Fitting a Helical Minibinder to a Bacterial 4Fe-4S Domain Protein

The target is a bacterial 4Fe-4S domain-containing protein with the sequence: MLLHDCKITKVGRSLCNPEWIAVRAELSDDIGEVLPYLNAVVKNAVYTPEVQNLNFKIEAGAISLMPREIIVGQVTCEEDGVKVLDYVKRLINDTWEKRAGITPVHERKGEIKAKDILDFLPRTNCRDCGLPTCFAFAVALVKGQKRLQDCSALSKPESAQDKEALARLLQTGTTEEVAK

The starting binder, a three-helix protein of 74 residues, has the sequence: NKKKEKMKRIMRLLFKRRLRYLKDNGDYDSDEIIDWAADQIYDHVVFNAGDDEEILKEFKRRFKRFKREVKKLR

Co-folded model of the target and the binder:
Amino acid sequence: MLLHDCKITKVGRSLCNPEWIAVRAELSDDIGEVLPYLNAVVKNAVYTPEVQNLNFKIEAGAISLMPREIIVGQVTCEEDGVKVLDYVKRLINDTWEKRAGITPVHERKGEIKAKDILDFLPRTNCRDCGLPTCFAFAVALVKGQKRLQDCSALSKPESAQDKEALARLLQTGTTEEVAK
Amino acid sequence: NKKKEKMKRIMRLLFKRRLRYLKDNGDYDSDEIIDWAADQIYDHVVFNAGDDEEILKEFKRRFKRFKREVKKLR
Repeated sequence: MLLHDCKITKVGRSLCNPEWIAVRAELSDDIGEVLPYLNAVVKNAVYTPEVQNLNFKIEAGAISLMPREIIVGQVTCEEDGVKVLDYVKRLINDTWEKRAGITPVHERKGEIKAKDILDFLPRTNCRDCGLPTCFAFAVALVKGQKRLQDCSALSKPESAQDKEALARLLQTGTTEEVAK
Repeated sequence: NKKKEKMKRIMRLLFKRRLRYLKDNGDYDSDEIIDWAADQIYDHVVFNAGDDEEILKEFKRRFKRFKREVKKLR
């Protein structure tokens, strides 16, 4: 069992329909690893690997997953939010148990572009990598001419999350073996 | 300050991904799809940044741009 407990920590009104609410639950366990498997089995899922977010809808509500957080929206009361949350917890755990028979889907369609990578770079243009700008470094990453470790600013502790996100993005778009 | 910049980046990436999803799947004639994107991104903003005025302004700007870009696809 991957996910043991969910605890509702916040309730709020939805933006687009005043009769809708959303509930936020904190998770006892990190569910990030299951997201590519959920992306493979859930219809019309929207997966954003750079921030480890998976979104989908069912008739009963709208679901957003992050590693330690579930948000259930488009419900009319907290009780319905709890029912959807219970369903999502079962889906996560069932998908985790059956993952050996699932080919995970790690990426969005389309080619990774330098502009997509630039959002995660420090943009200091410090030239430590030997290139004149961080945009040039982003281009070199896409082409496989540079590696993440060639950017010294990304190796700093405060950049660890951005470096991890870049590694995931490049892994899904730059290596065929990750898709296996 | 670092947390504000992270939320702005998350907003940018989520809206970008939603627009790309609509382009790739060809299902952009419904206000329901626009509202779904907006509600889920807004919920992340409110639950994680509260009522920070700078972050709410950024959300409004990105949502307005997102609606405009979706209308171009119709």

The site is a surface of target strands and their adjoining loops. The binder's first helix lies over target Val46 and Thr48. Its second helix crosses the strands, placing Trp36 near target Asn55 and Phe47 near target Ala22, and its third helix touches target Leu15. All structures and binding effects described here, however plausible, are computed predictions rather than measurements. Each round alters the parent sequence, meaning the best design so far, and is judged against it.

The first round changes binder arginine 17 to serine, which is predicted to leave a poorer binder than the parent sequence. From the first helix, Arg17 lies against target Val46, Thr48 and Arg108 and hydrogen-bonds to the backbone of Tyr47. Serine forms hydrogen bonds of its own, to target Thr48 and Arg108, but gives up Val46 and Tyr47. The long arginine probably supplies both surface coverage and a reach that a short polar side chain cannot match.

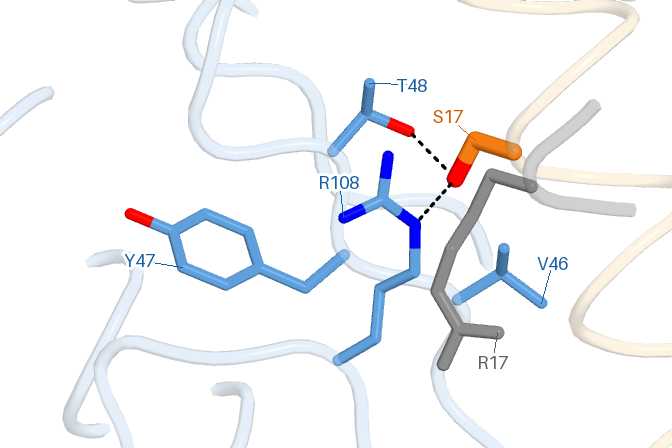
Binder arginine 17 to serine beside target Val46, Tyr47, Thr48 and Arg108, with the old side chain gray, the new one orange and target residues blue. These views use one predicted model apiece and draw its polar contacts as dashes; the text counts only contacts that most of the models share.

The second round combines lysine 2 to arginine, arginine 17 to methionine and phenylalanine 63 to tryptophan. This variant is predicted to bind far worse. Binder position 2 has no steady contact in either form. Met17 still rests on target Thr48 and Arg108 but loses Val46 and, lacking a side-chain donor, the bond to Tyr47. On the third helix, Trp63 adds target Cys16 to the existing Leu15 contact. The salt bridge from binder Glu32 to target Lys57 also disappears. The change at 17 is a plausible cause, although the replacements cannot be separated here.

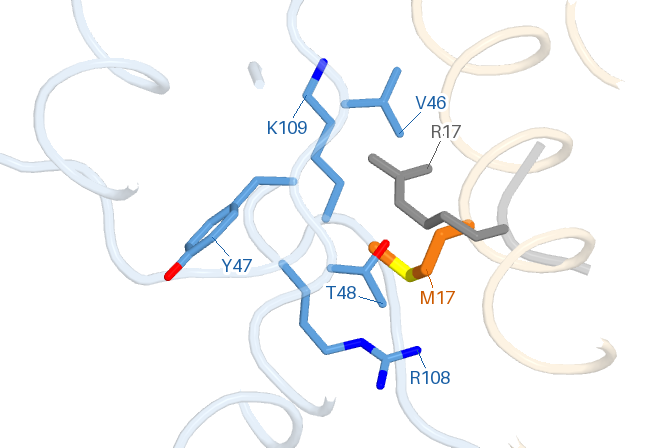
Binder arginine 17 to methionine, with target Val46, Tyr47, Thr48, Arg108 and Lys109.

The third round makes leucine 13 to methionine, tyrosine 21 to glutamate and glutamine 40 to asparagine, and the prediction places the result far below the parent sequence. Originally, binder Leu13 touches target Val51 and Phe120, Tyr21 covers target Val46, and Gln40 lies on target Asn55 while bonding to the backbone of Ile63. The variant has no reliable modelled position on the target, so its contacts cannot be read. A charge beside nonpolar Val46 could be costly, as could a shorter amide at 40, but neither is tested alone.

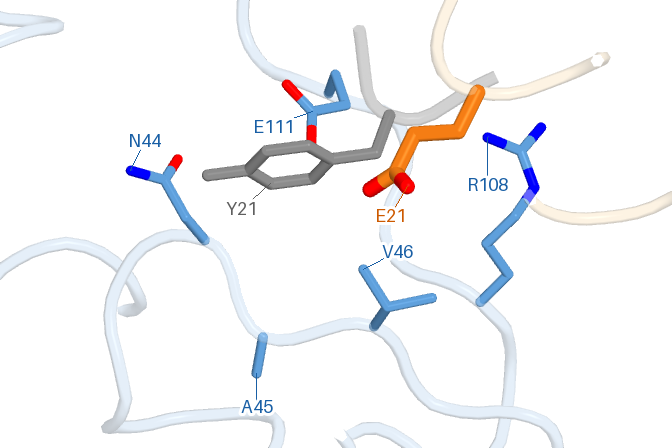
Binder tyrosine 21 to glutamate, with target Asn44, Ala45, Val46, Arg108 and Glu111.

In the fourth round, asparagine 48 to glutamine moves predicted binding sharply downward. Both amides, at the end of the binder's second helix, hydrogen-bond to target Glu69. The visible losses lie further back along that helix, where Trp36 leaves target Val46, Asn55 and Phe56. Accommodating one extra methylene group may displace the helix, a reminder that keeping a hydrogen bond does not guarantee keeping the fit.

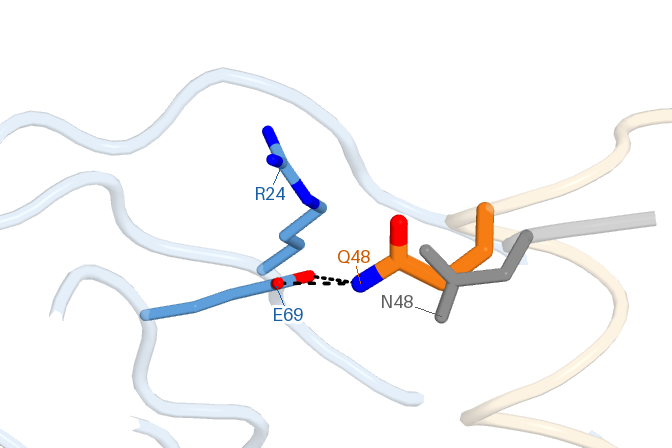
Binder asparagine 48 to glutamine, with target Arg24 and Glu69.

In the fifth round, aspartate 29 to serine is expected to leave the binder sticking about as tightly as before, and the parent sequence is retained. This binder loop position has no steady target contact with either side chain. Elsewhere, binder Arg17 gains a bond to the backbone of target Lys109 but approaches the like charge of Arg108, and binder Trp36 leaves target Val46. Losing that last contact is evidently not always costly.

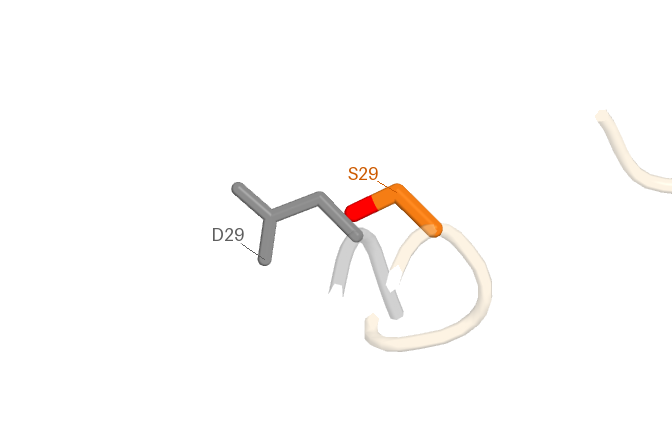
Binder aspartate 29 to serine, with no target residue near enough to be drawn.

The sixth round changes arginine 18 to glutamine and is predicted to give a poorer binder. Arg18, on the first helix, rests against target Val46 and Asn55, whereas glutamine only grazes Val46. Binder Trp36 also leaves those residues, and the bridge from binder Glu32 to target Lys57 is lost, despite new contacts with target Ser14, Cys16 and Gln74. Arginine's contribution here seems to be its bulk, since its contacts involve packing rather than charge pairing.

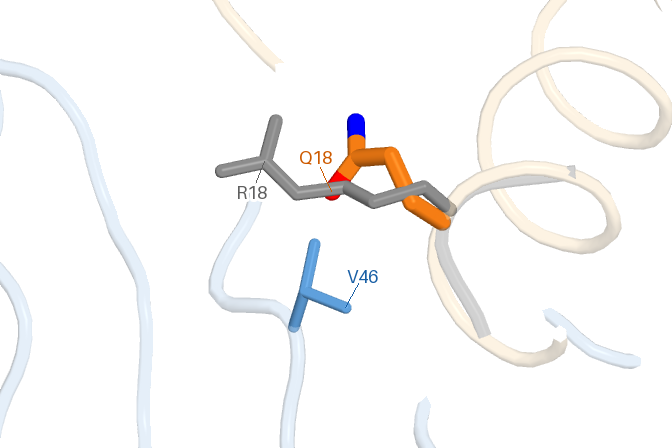
Binder arginine 18 to glutamine beside target Val46, with the old binder laid onto the new pose.

The seventh round changes phenylalanine 63 to tyrosine, and the modelled interface binds better. Either ring rests on Leu15, in a target loop, and the added hydroxyl shows no new partner, so the contacts do not explain the gain. Tyr63 is carried forward in the new parent sequence.

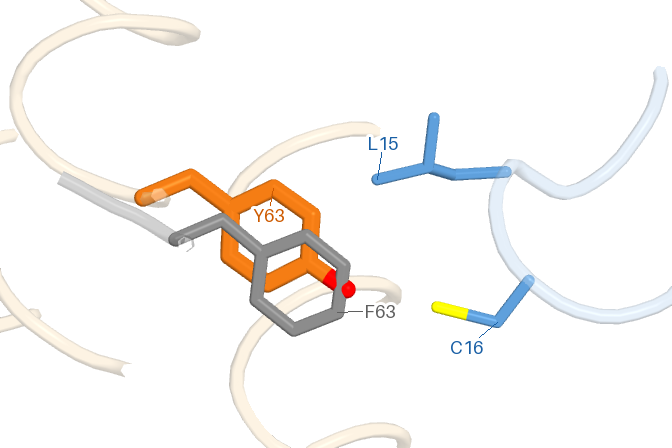
Binder phenylalanine 63 to tyrosine, with target Leu15 and Cys16.

In the eighth round, glutamine 40 to methionine ranks far below the parent sequence in predicted binding. In this parent, Gln40 lies against target Asn55 from the middle of the second helix. Methionine instead reaches target Ala62, Ile63, Ser64 and Ile71, a largely nonpolar patch that should suit it. New hydrogen bonds also join binder Tyr21 to target Asn44 and binder Asp39 to target Ser14, while binder Trp36 leaves target Val46. These contacts do not account for so large a drop, and they show that a fuller-looking interface can still fare worse.

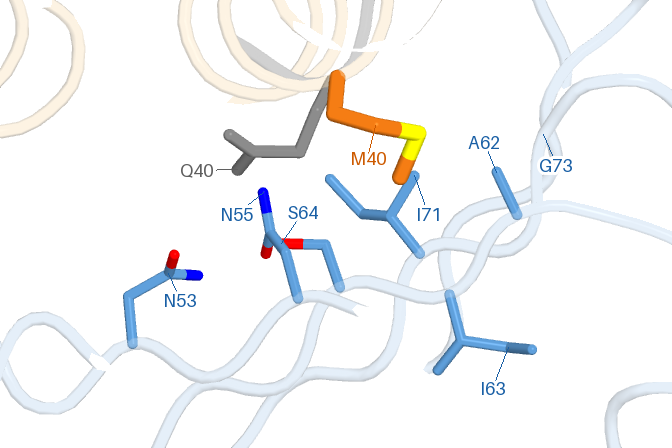
Binder glutamine 40 to methionine, with target Asn53, Asn55, Ala62, Ile63, Ser64, Ile71 and Gly73.

The ninth round makes arginine 12 to glutamate, lysine 16 to isoleucine and arginine 18 to methionine, all in the first helix, and computed binding falls steeply. Binder Arg12 and Lys16 form salt bridges with target Asp119 and Asp116, respectively, and their replacements make no steady contact. Met18 keeps target Val46 but not Asn55. Removing positive charge opposite an acidic patch and reducing coverage at 18 are both reasonable explanations, and this round cannot distinguish them.

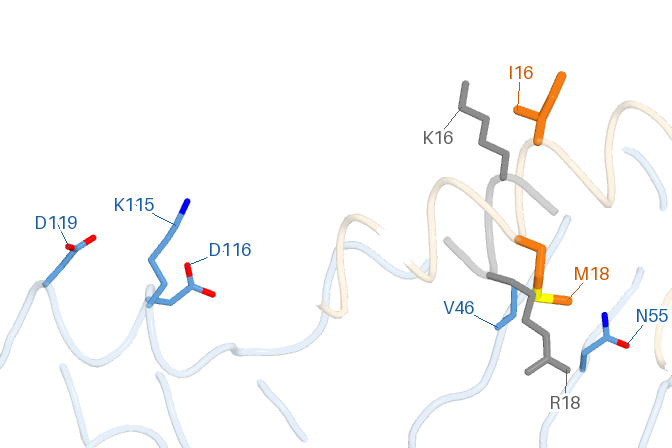
Binder arginine 18 to methionine and lysine 16 to isoleucine, with target Val46, Asn55, Lys115, Asp116 and Asp119.

The tenth round combines arginine 17 to serine, serine 30 to lysine and aspartate 35 to glutamate, and the binder is expected to stick much less tightly. Ser17 again bonds to target Thr48 while losing Val46 and Tyr47. On the second helix, position 30 remains without a steady contact, and Glu35 touches target Cys16 as aspartate does. The whole binder shifts, gaining contacts with target Arg108 and Glu111 while its Phe47 leaves target Val23 and Ile71. Ser17 is unfavorable alone and probably contributes, but the shift cannot be assigned to one replacement.

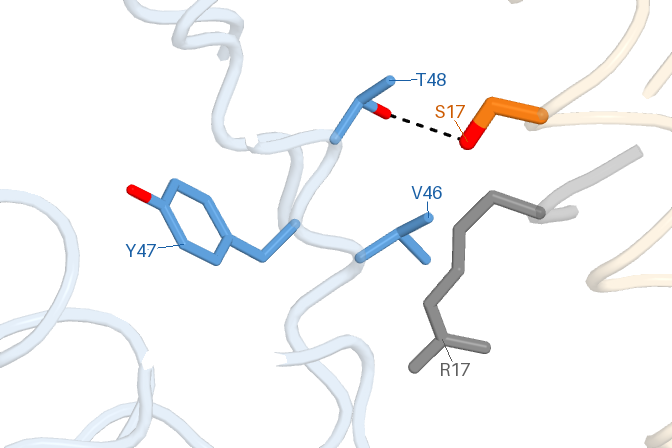
Binder arginine 17 to serine, with target Val46, Tyr47 and Thr48.

In the eleventh round, glutamine 40 to lysine is predicted to leave a far poorer binder. The parent's Gln40 lies against target Asn55, but the variant yields no dependable bound arrangement. A likely difficulty is that lysine would bring a charge toward target Ala62, Ile63 and Ile71, none of which can compensate for it.

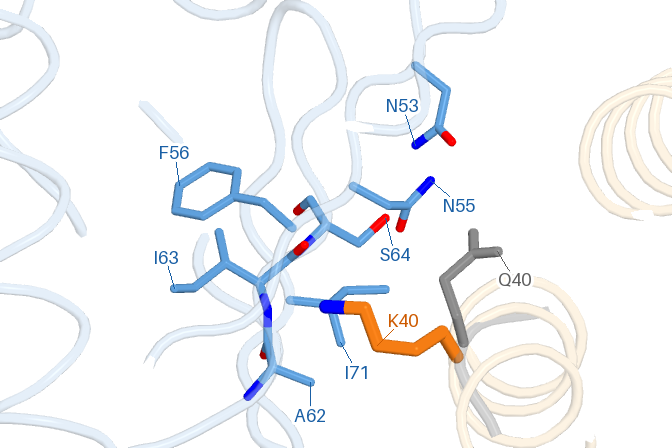
Binder glutamine 40 to lysine, laid onto the earlier design's pose, with target Asn53, Asn55, Phe56, Ala62, Ile63, Ser64 and Ile71.

The twelfth round changes histidine 44 to asparagine, and the modelled interface binds far worse. His44, on the second helix, rests on target Met66. Asparagine exchanges that contact for hydrogen bonds to target Asn53 and Ser64, while binder Leu14, Arg18 and Trp36 lose their contacts with target Val51, Asn55 and Val46, respectively. The new bonds apparently fail to make up for the ring's packing.

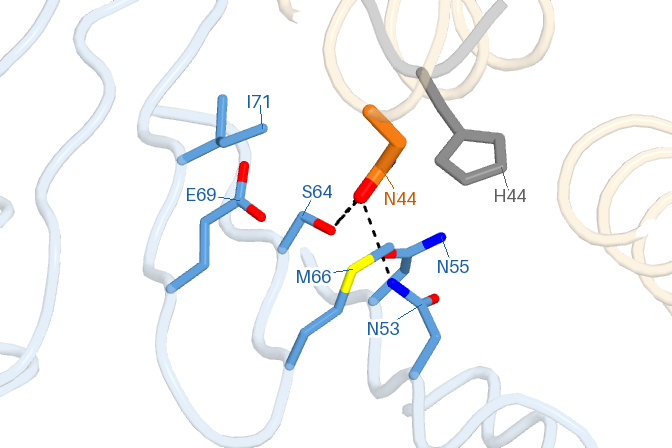
Binder histidine 44 to asparagine, with target Asn53, Asn55, Ser64, Met66, Glu69 and Ile71.

In the thirteenth round, arginine 20 to threonine comes out roughly level with the parent sequence in predicted binding and is not kept. Although Arg20 pairs with target Asp116 in the starting model, in this parent it merely brushes target Gly110 and Glu111, as does threonine. This first-helix position seems to lie at the edge of the interface, where size and charge matter little.

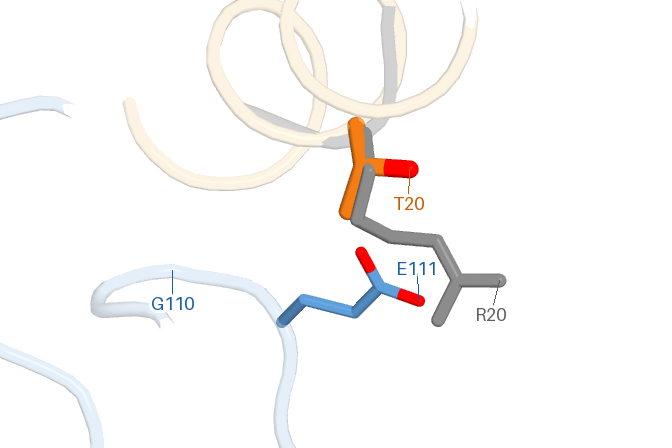
Binder arginine 20 to threonine beside target Gly110 and Glu111, with the old binder laid onto the new pose.

The fourteenth round makes arginine 18 to phenylalanine, tyrosine 21 to phenylalanine and glutamine 40 to methionine, and predicted binding moves upward. Phe18 preserves the contacts with target Val46 and Asn55, and Phe21 covers target Asn44 as well as Val46. Met40 again leaves target Asn55 for Ala62, Ile63, Ser64 and Ile71. Binder Ile10 gains target Met66 and binder Asp39 bonds to target Gln74, while binder Leu13 and Leu14 release target Val51.

All three replacements enter the parent sequence. Since Met40 alone fares so badly in the same background, one or both phenylalanines must make the difference, perhaps by giving target Val46 a more nonpolar cover. Whether Met40 helps in their company or is merely tolerated remains unknown.

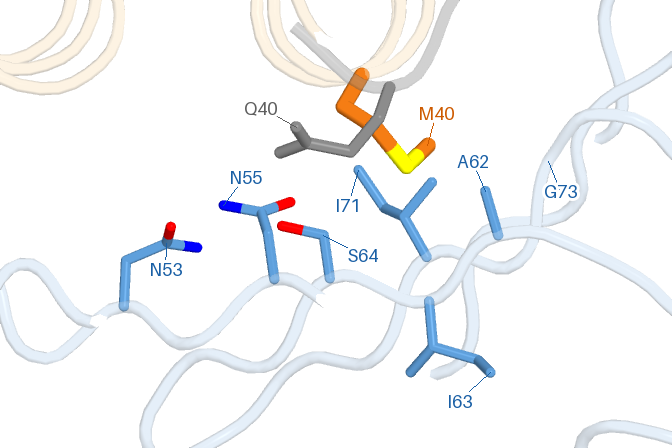
Binder glutamine 40 to methionine, with target Asn53, Asn55, Ala62, Ile63, Ser64, Ile71 and Gly73.

In the fifteenth round, histidine 44 to valine is expected to make the binder stick far less tightly. In the current parent, His44 hydrogen-bonds to target Ser64 and lies against Ser64, Met66 and Ile71. Valine keeps only Met66, and binder Asp43 and Phe47 both leave target Ala22. As neither a small polar residue nor a small nonpolar one substitutes well, the position probably benefits from histidine's combination of a flat ring and hydrogen bonding.

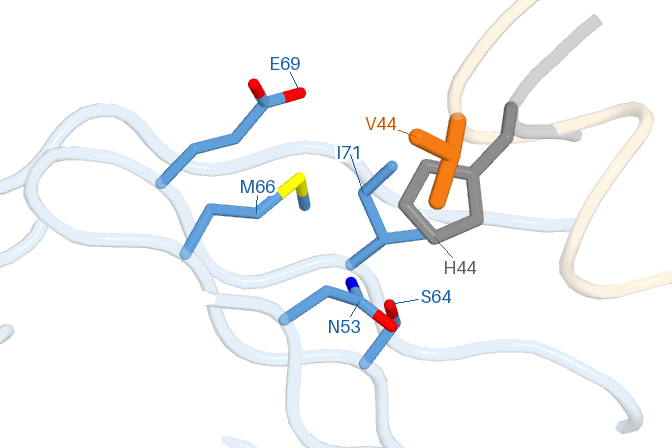
Binder histidine 44 to valine, with target Asn53, Ser64, Met66, Glu69 and Ile71.

The best design overall is that of the fourteenth round, carrying Phe18, Phe21, Met40 and Tyr63. It is predicted to bind far better than the starting binder, through a confidently modelled interface. Its sequence is: NKKKEKMKRIMRLLFKRFLRFLKDNGDYDSDEIIDWAADMIYDHVVFNAGDDEEILKEFKRRYKRFKREVKKLR

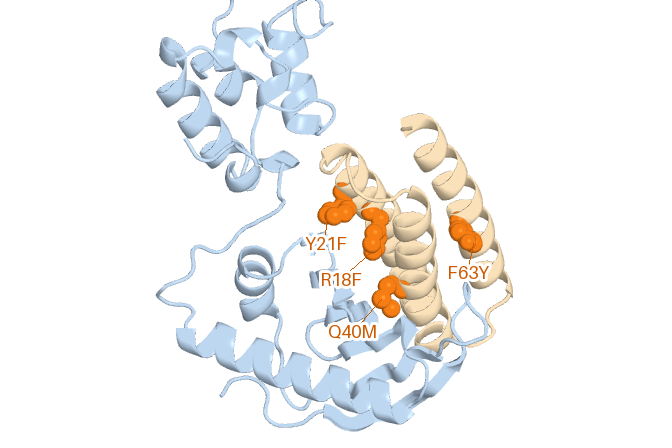
The whole final complex, with the target pale blue, the binder pale orange and side chains that differ from the start shown as orange spheres.

Against this target, the predictions favor a first helix that covers target Val46 with large side chains. Arginine suits binder position 17, where it reaches the backbone of target Tyr47 and, in the final model, forms a salt bridge with target Glu107. Phenylalanines at 18 and 21 are favored as part of a set with Met40. The second helix does best with His44 over target Ser64, Met66 and Ile71, and with Asn48 beside target Arg24 and Glu69. On the third helix, tyrosine is preferred to phenylalanine at 63, against target Leu15.

Binder Trp36, spanning target Val46 and Asn55 to Lys57, and Phe47, spread across the strands around target Ala22, also appear to carry the interface, as does Asp39 at the backbone of target Leu15 and Cys16, though none is varied here. Binder positions 20 and 29 tolerate the replacements tried. The predictions argue against short side chains at 17 and 44, glutamine at 18 or 48, lysine at 40, and methionine at 40 without the accompanying phenylalanines.